# Reading the interface of a GfcB minibinder

The target is the group 4 capsule polysaccharide lipoprotein GfcB (YjbF) from Insolitispirillum peregrinum.

Target sequence: MVISRRAFLAPLSGLMLSGCLSDNLQRLGRASEIITGNSGQAYDPQQARQLPYASMDVKLGISMQSLVILASVEGETLHWLTADKVTLSTRQGRVMATSGFPEDLLKTLPWGDDPILQRSPARGQTLRQIDLHYRSLYGLVVESDWEEQGLETVDTYGEVRTLNKVVERCRCRRFDWDFENTFWRDQRGFVWHSVQYFSPTAPPLQMRILKPYQG

Starting binder, 68 residues: MSLYELYKEELEAVKDVLKNFLEKIGVSEEEINSINDGLEEALKEAPENYSEIIEVARKIFIEAQKRQ

Backbone model:
Amino acid sequence: MVISRRAFLAPLSGLMLSGCLSDNLQRLGRASEIITGNSGQAYDPQQARQLPYASMDVKLGISMQSLVILASVEGETLHWLTADKVTLSTRQGRVMATSGFPEDLLKTLPWGDDPILQRSPARGQTLRQIDLHYRSLYGLVVESDWEEQGLETVDTYGEVRTLNKVVERCRCRRFDWDFENTFWRDQRGFVWHSVQYFSPTAPPLQMRILKPYQG
Amino acid sequence: MSLYELYKEELEAVKDVLKNFLEKIGVSEEEINSINDGLEEALKEAPENYSEIIEVARKIFIEAQKRQ
Repeated sequence: MVISRRAFLAPLSGLMLSGCLSDNLQRLGRASEIITGNSGQAYDPQQARQLPYASMDVKLGISMQSLVILASVEGETLHWLTADKVTLSTRQGRVMATSGFPEDLLKTLPWGDDPILQRSPARGQTLRQIDLHYRSLYGLVVESDWEEQGLETVDTYGEVRTLNKVVERCRCRRFDWDFENTFWRDQRGFVWHSVQYFSPTAPPLQMRILKPYQG
Repeated sequence: MSLYELYKEELEAVKDVLKNFLEKIGVSEEEINSINDGLEEALKEAPENYSEIIEVARKIFIEAQKRQ
């Protein structure tokens, strides 16, 4: 098999099928219509949690919040869809890939264990490999230094939770890219809230679970 | 620009990360140099195999972690 830079096309194929994408866009459109009515917010979180879909709130940098729904599951990977036809692919709350941004995260491959994926203590250093649409860069290694910063009370849309704040300080040496991901996990390691970077040219994604996927 | 030159900077970063980690866990400089020279020679000989070369680096890292 010839090895090439074709890996960036793989995240799109799972959701580019016209029937699956159209059905999920209709589902998201109906959900948005039901919950949109709050003049100070894009939607009513209480109503969104009552919908029969796993869902989360996503904000890109300083943009408005967007409701996203779980469109499909592939093994342990959850594919979330926005009304703008952007897809976020996550595992255990870590963003593994994106589709539909100008500069997508094409692939994430942990080198060994990852505290978020394993729901394990977040300490020491870990590595992961990423592929970026940005400049067509493949096989980049990201160094992560972990720090648990202790318990905080966090409002998770009508329920106040005590969550452990975990910071992942990341470095990609290829072009001197330093960034910081933050995860707020419960005692079982479930990520209710996070702030994650996916590309050197994009603002961070702020994500808050509205209705968790229940397997 | 040659395919080798396209991937050269990416591989240099990988080699730096491997060296930094392997030094911390006590791998000898001789073994680190052998690993990194091997990755470099593989890229020079067959730069189209960059994806496989990086997978070798990943496996080396994972195996080295088990030595801790």

All structures and binding effects here are model predictions, and experiments might show otherwise.

The binder rests on the target through two helices. On helix 1, E9 and E10 form salt bridges with target R174, A13 lies against R173 and R174, and V17 meets L127, V141, E143 and R173. On helix 3, R58, F61 and I62 gather around target W111, while I54 touches Q129. Binder Y50 and R58 hydrogen-bond to the target backbone at G139 and P110, respectively.

Each candidate is made from, and compared with, the current lead, initially this design.

## 1. I62T

Predicted affinity falls with I62T. On helix 3, isoleucine covers target W111 and G112, whereas the smaller, polar threonine keeps only W111. Binder N20 gains a hydrogen bond to target E143, but Y50 and R58 lose theirs to the target backbone. This spot may prefer the fuller nonpolar side chain.

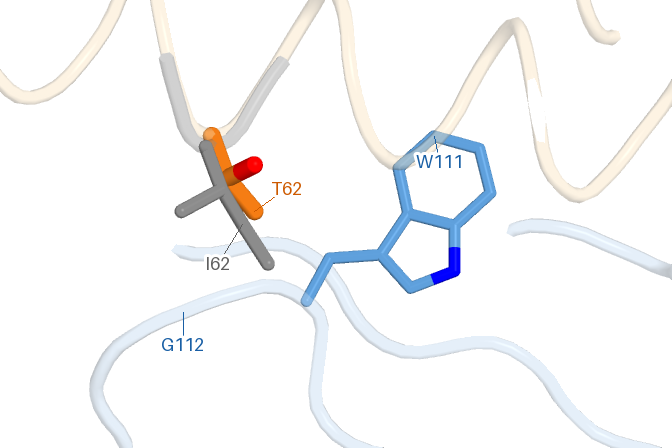
I62T beside target W111 and G112, with the old side chain gray, the new one orange and target residues blue. Each close-up shows one of several predicted models, with close polar atoms joined by dashes; some don't hold up in repeat predictions, and the text doesn't count them.

## 2. N20W

N20W is disfavored by the calculation. The helix 1 asparagine only grazes target Q125, E143 and R173, and tryptophan settles against Q125. Added contact does not pay here, perhaps because a large aromatic ring suits this polar patch poorly.

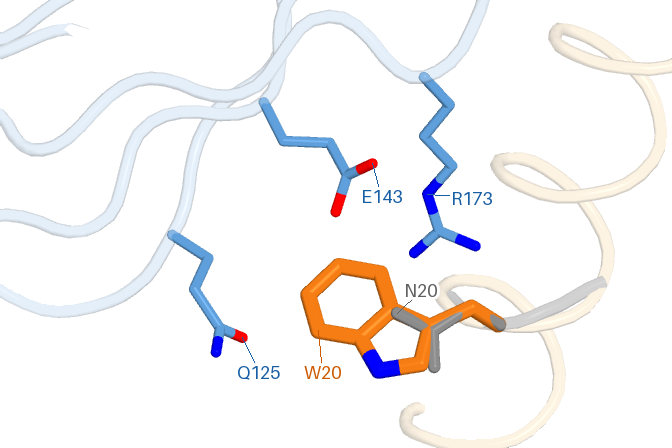
N20W with target Q125, E143 and R173.

## 3. L6I + F21H

L6I + F21H is predicted to improve binding greatly and becomes the current lead. Both edits lie on helix 1. Position 6 has no consistent target contact before or after. F21 has none either, but histidine lies against target Q125, L127 and E143 and hydrogen-bonds to E143. Binder Y50 loses its bond to target G139.

A ring that can hydrogen-bond plausibly suits this partly polar surface, though the pairing leaves each edit's share unknown.

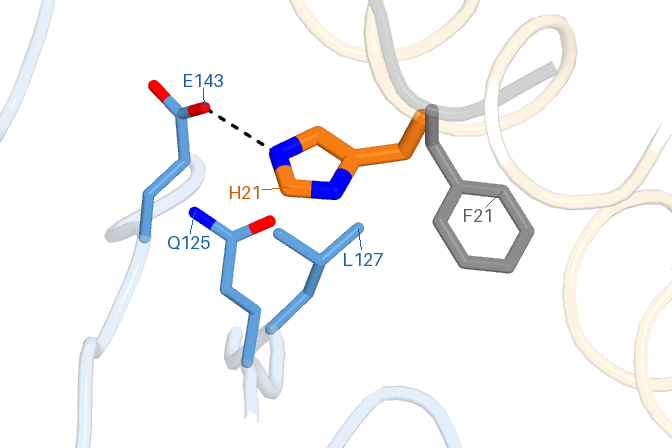
F21H with target Q125, L127 and E143.

## 4. D16E + R58I

With D16E + R58I, the binder is far less likely to bind, by the model. No reliable pose emerges, so only the old contacts can be read. D16, on helix 1, brushes target R173. R58, on helix 3, lies along L109 and W111 and bonds to the P110 backbone. Isoleucine lacks arginine's reach and hydrogen-bonding group, a possible cause that cannot be separated from D16E.

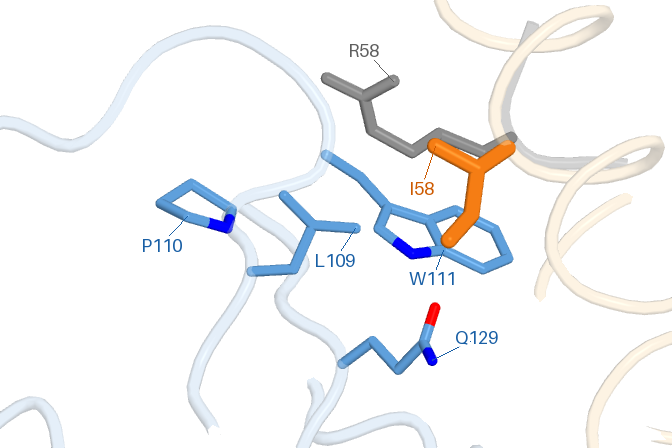
R58I with target L109, P110, W111 and Q129.

## 5. E10F

E10F sharply lowers predicted affinity. Glutamate touches target L137 and forms a salt bridge with R174; phenylalanine retains only L137. Binder E9 also leaves R174, A13 leaves R173, and Y50 loses a bond to the target backbone at Y138. The negative charge appears to help anchor helix 1.

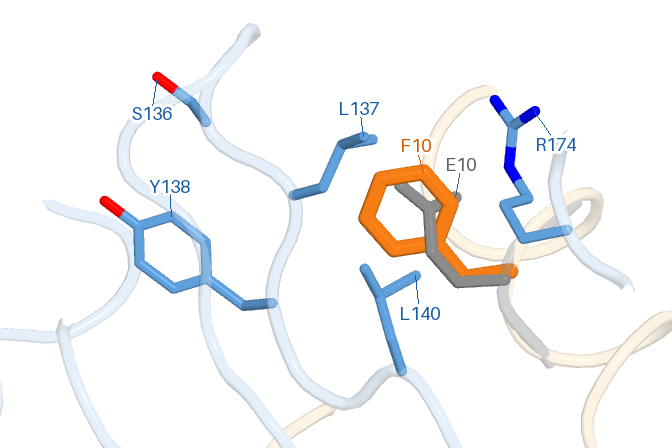
E10F with target S136, L137, Y138, L140 and R174.

## 6. A13V + F61Y

The pair A13V + F61Y is inferior by the score. Valine keeps alanine's contacts with target R173 and R174, and tyrosine keeps phenylalanine's with W111 and L127. Elsewhere, binder V17 loses target R173 and Y50 loses its Y138 bond. Extra bulk may nudge the helices, but the contacts identify neither edit as the cause.

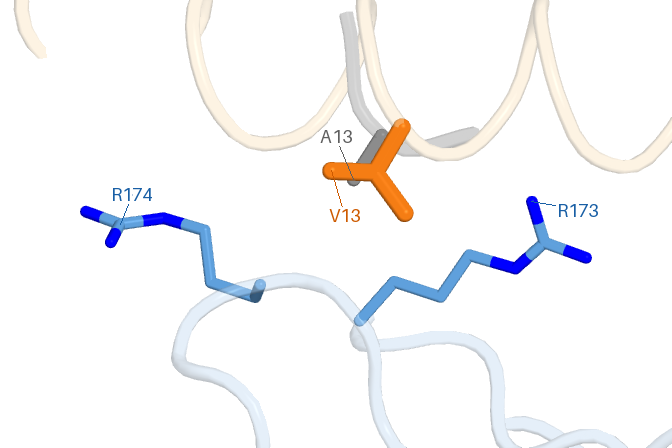
A13V with target R173 and R174.

## 7. A57W + I62T

A57W + I62T is predicted to impair binding severely. Tryptophan, on helix 3, only skims target W111, as alanine does, and threonine loosens the contact with W111 and G112. Binder V14 gains target V141 and I54 gains W111, but V17 loses V141, H21 stops packing against E143, and Y50 loses its Y138 bond. I62T is already disfavored alone in the starting design, so tryptophan's share is uncertain.

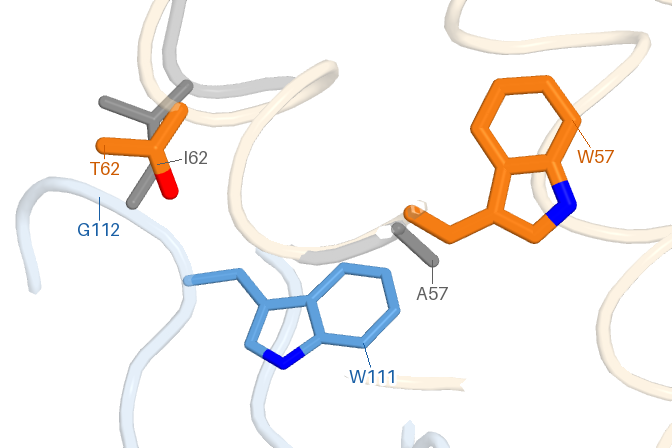
A57W and I62T with target W111 and G112.

## 8. I54M

The calculation favors I54M, which is carried forward. On helix 3, isoleucine makes only glancing contact with target W111, Q129 and G139. Methionine rests on W111, probably because its long, flexible chain can reach the indole ring.

The pose also shifts. Binder E9 gains target R173 and E10 gains L140 and V141, while E9's salt bridge to R174, A13's contact with R174 and V17's with V141 disappear. The predicted benefit may partly reflect this reseating.

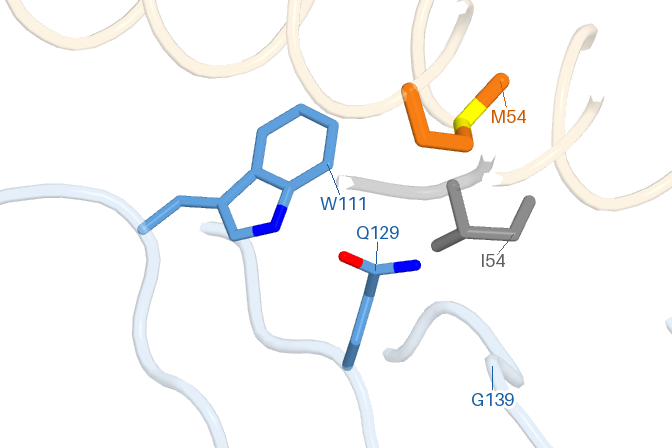
I54M with target W111, Q129 and G139.

## 9. E10S + V17L

Predicted affinity falls steeply with E10S + V17L. Serine hydrogen-bonds to target R174 but gives up the salt bridge and the packing on L140 and V141. Leucine keeps L127 and E143 and trades Q125 for V141.

In the shifted pose, binder E9 swaps its contact with target R173 for a salt bridge to R174, H21 gains L127 and a bond to E143, and V14 loses W111 and V141. Removing the charge is a plausible cause, although V17L may contribute.

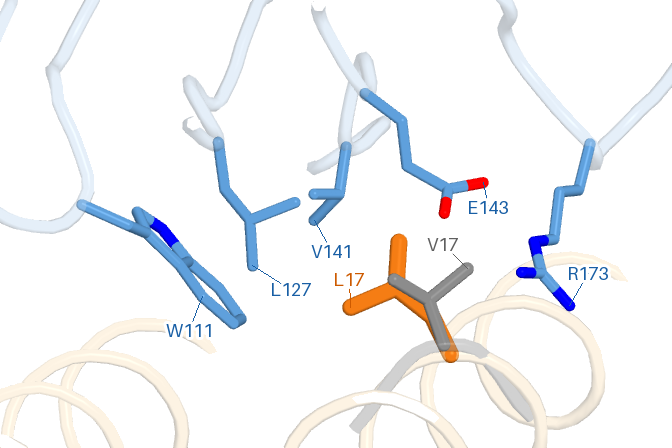
V17L with target W111, L127, V141, E143 and R173, the old binder overlaid on the new pose.

## 10. A57M + R58V

A57M + R58V is strongly disfavored by the calculation, and the model cannot place the binder with confidence. In the current lead, both A57 and R58 rest on target W111. Methionine might crowd the ring, or valine might be too short to cover it; this pair cannot distinguish the two.

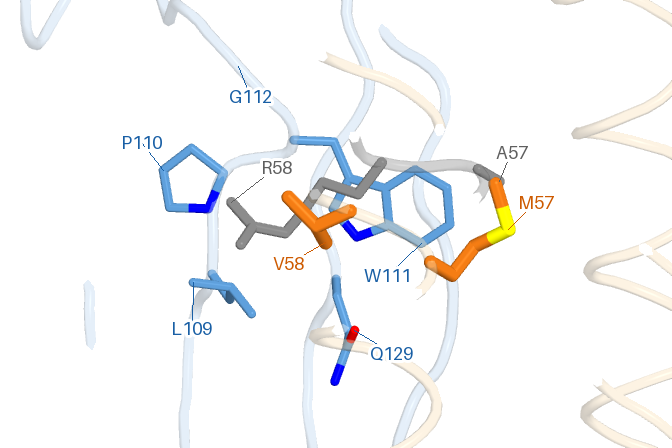
A57M and R58V with target L109, P110, W111, G112 and Q129.

## 11. E10P

By the model, E10P makes binding much less likely. Proline retains target V141 but loses L140 and the R174 salt bridge, and binder E9 also leaves R174. Besides being uncharged, proline lacks a backbone NH and may distort helix 1.

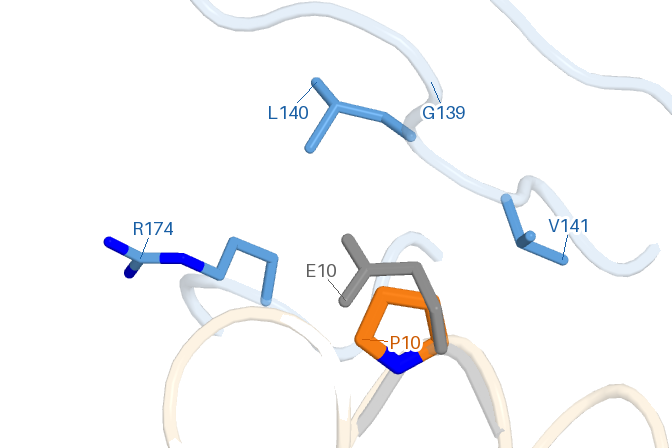
E10P with target G139, L140, V141 and R174.

## 12. I6F

I6F leaves predicted affinity about the same, and isoleucine stays. Both versions hydrogen-bond to target R174 through their backbone. Phenylalanine adds packing on L137 and R174, while binder E9 loses R174, so the changes may offset each other.

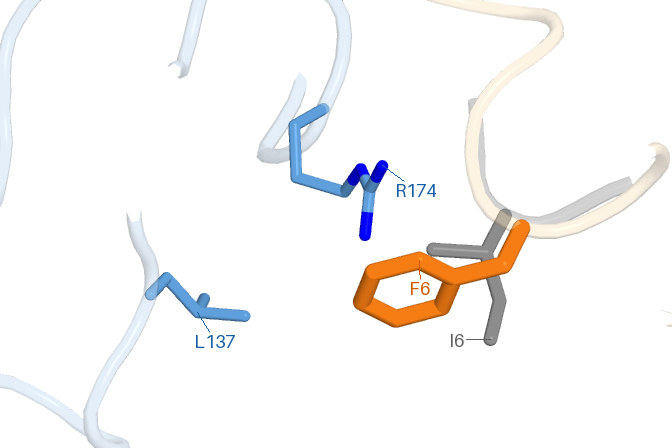
I6F with target L137 and R174.

## 13. Q65R

Q65R is far inferior by the score. Near the end of helix 3, glutamine lies against target G112 and D113 and bonds to the D113 backbone. Arginine merely brushes W111, D113 and T126, forming no salt bridge despite the nearby acid. Binder F61 gains target T126 and I62 gains W111, but E9 loses R174 and N20 loses a bond to Q125. Glutamine's shorter, neutral side chain seems to fit this loop better.

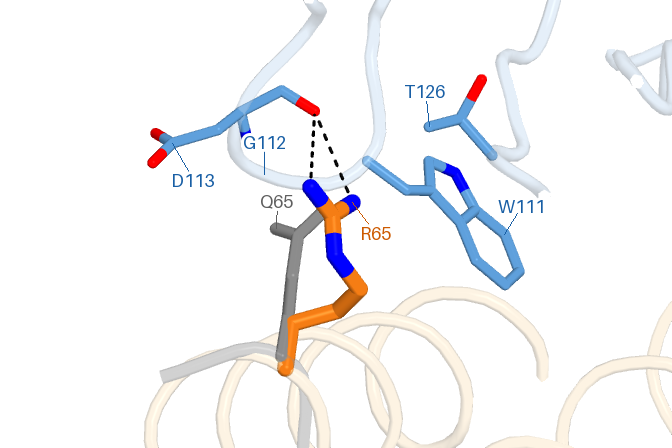
Q65R with target W111, G112, D113 and T126.

## 14. E10D

Predicted affinity rises with E10D, making it the current lead. Aspartate keeps the R174 salt bridge and V141 contact, gives up L140, and adds a hydrogen bond to the target backbone at V141. Binder Y7 gains target R174, Y50 bonds to it, and R58 gains L109, although E9 loses R174. The shorter side chain apparently places its carboxylate where it can serve both arginine and backbone.

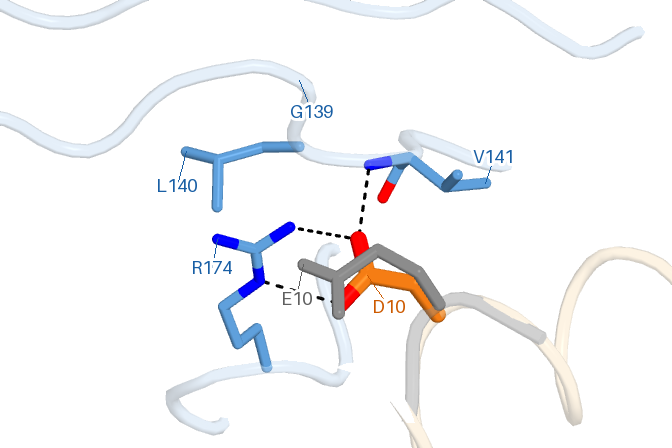
E10D with target G139, L140, V141 and R174.

## 15. D10F + A57H

The model predicts that D10F + A57H impairs binding greatly, and it finds no dependable pose. Phenylalanine can supply neither aspartate's salt bridge to target R174 nor its bond to V141, while histidine adds bulk where A57 meets W111. The outcome echoes E10F, but histidine's part is unresolved.

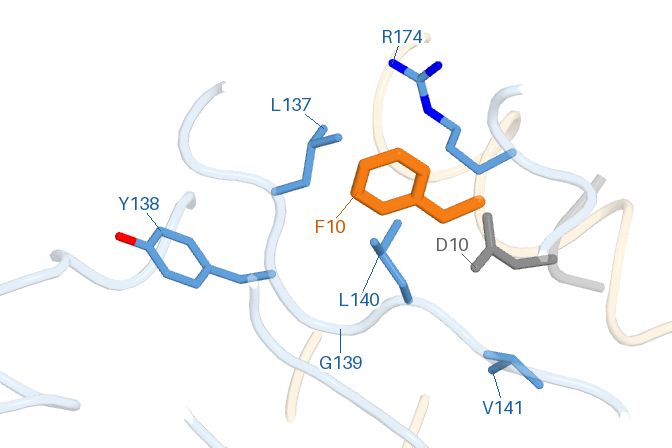
D10F with target L137, Y138, G139, L140, V141 and R174.

## What this target wants

The best design combines L6I, E10D, F21H and I54M. It is far superior to the start by the score, and its interface is predicted with confidence.

Final sequence: MSLYEIYKEDLEAVKDVLKNHLEKIGVSEEEINSINDGLEEALKEAPENYSEIMEVARKIFIEAQKRQ

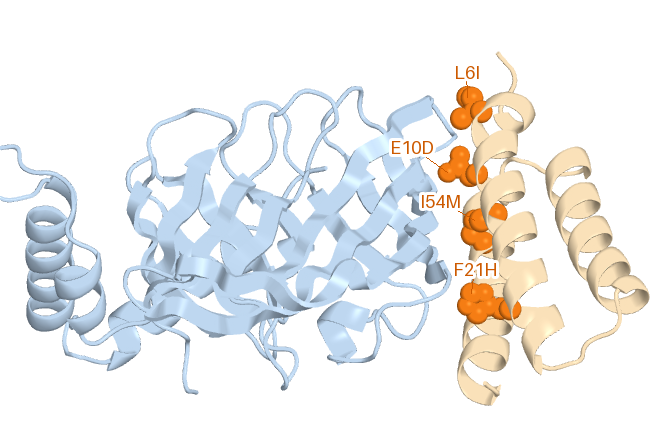
The final complex, with the target pale blue, the binder pale orange and side chains that differ from the start as orange spheres.

On helix 1, the predictions favor an acid at position 10 facing target R174, with aspartate ahead of glutamate. Every candidate lacking that charge fares far worse. Binder D16 forms a salt bridge with target R173, and A13, V14 and V17 supply compact nonpolar packing. The polar N20 and H21 hydrogen-bond to target Q125, although histidine's benefit is seen only together with L6I. Position 6 accepts isoleucine or phenylalanine.

On helix 3, the predictions favor surrounding target W111 with flexible M54, small A57, long R58 and aromatic F61. Beside them, nonpolar I62 covers target G112, and the amides of Q65 and the D113 backbone pair up. Binder Y50 bonds to target G139 and R174.

The calculations argue against phenylalanine or proline at binder position 10, tryptophan at 20, threonine at 62 and arginine at 65. Enlarging A13, V17 or A57, shortening R58 and introducing tyrosine at 61 also look risky, though those edits appear only in pairs.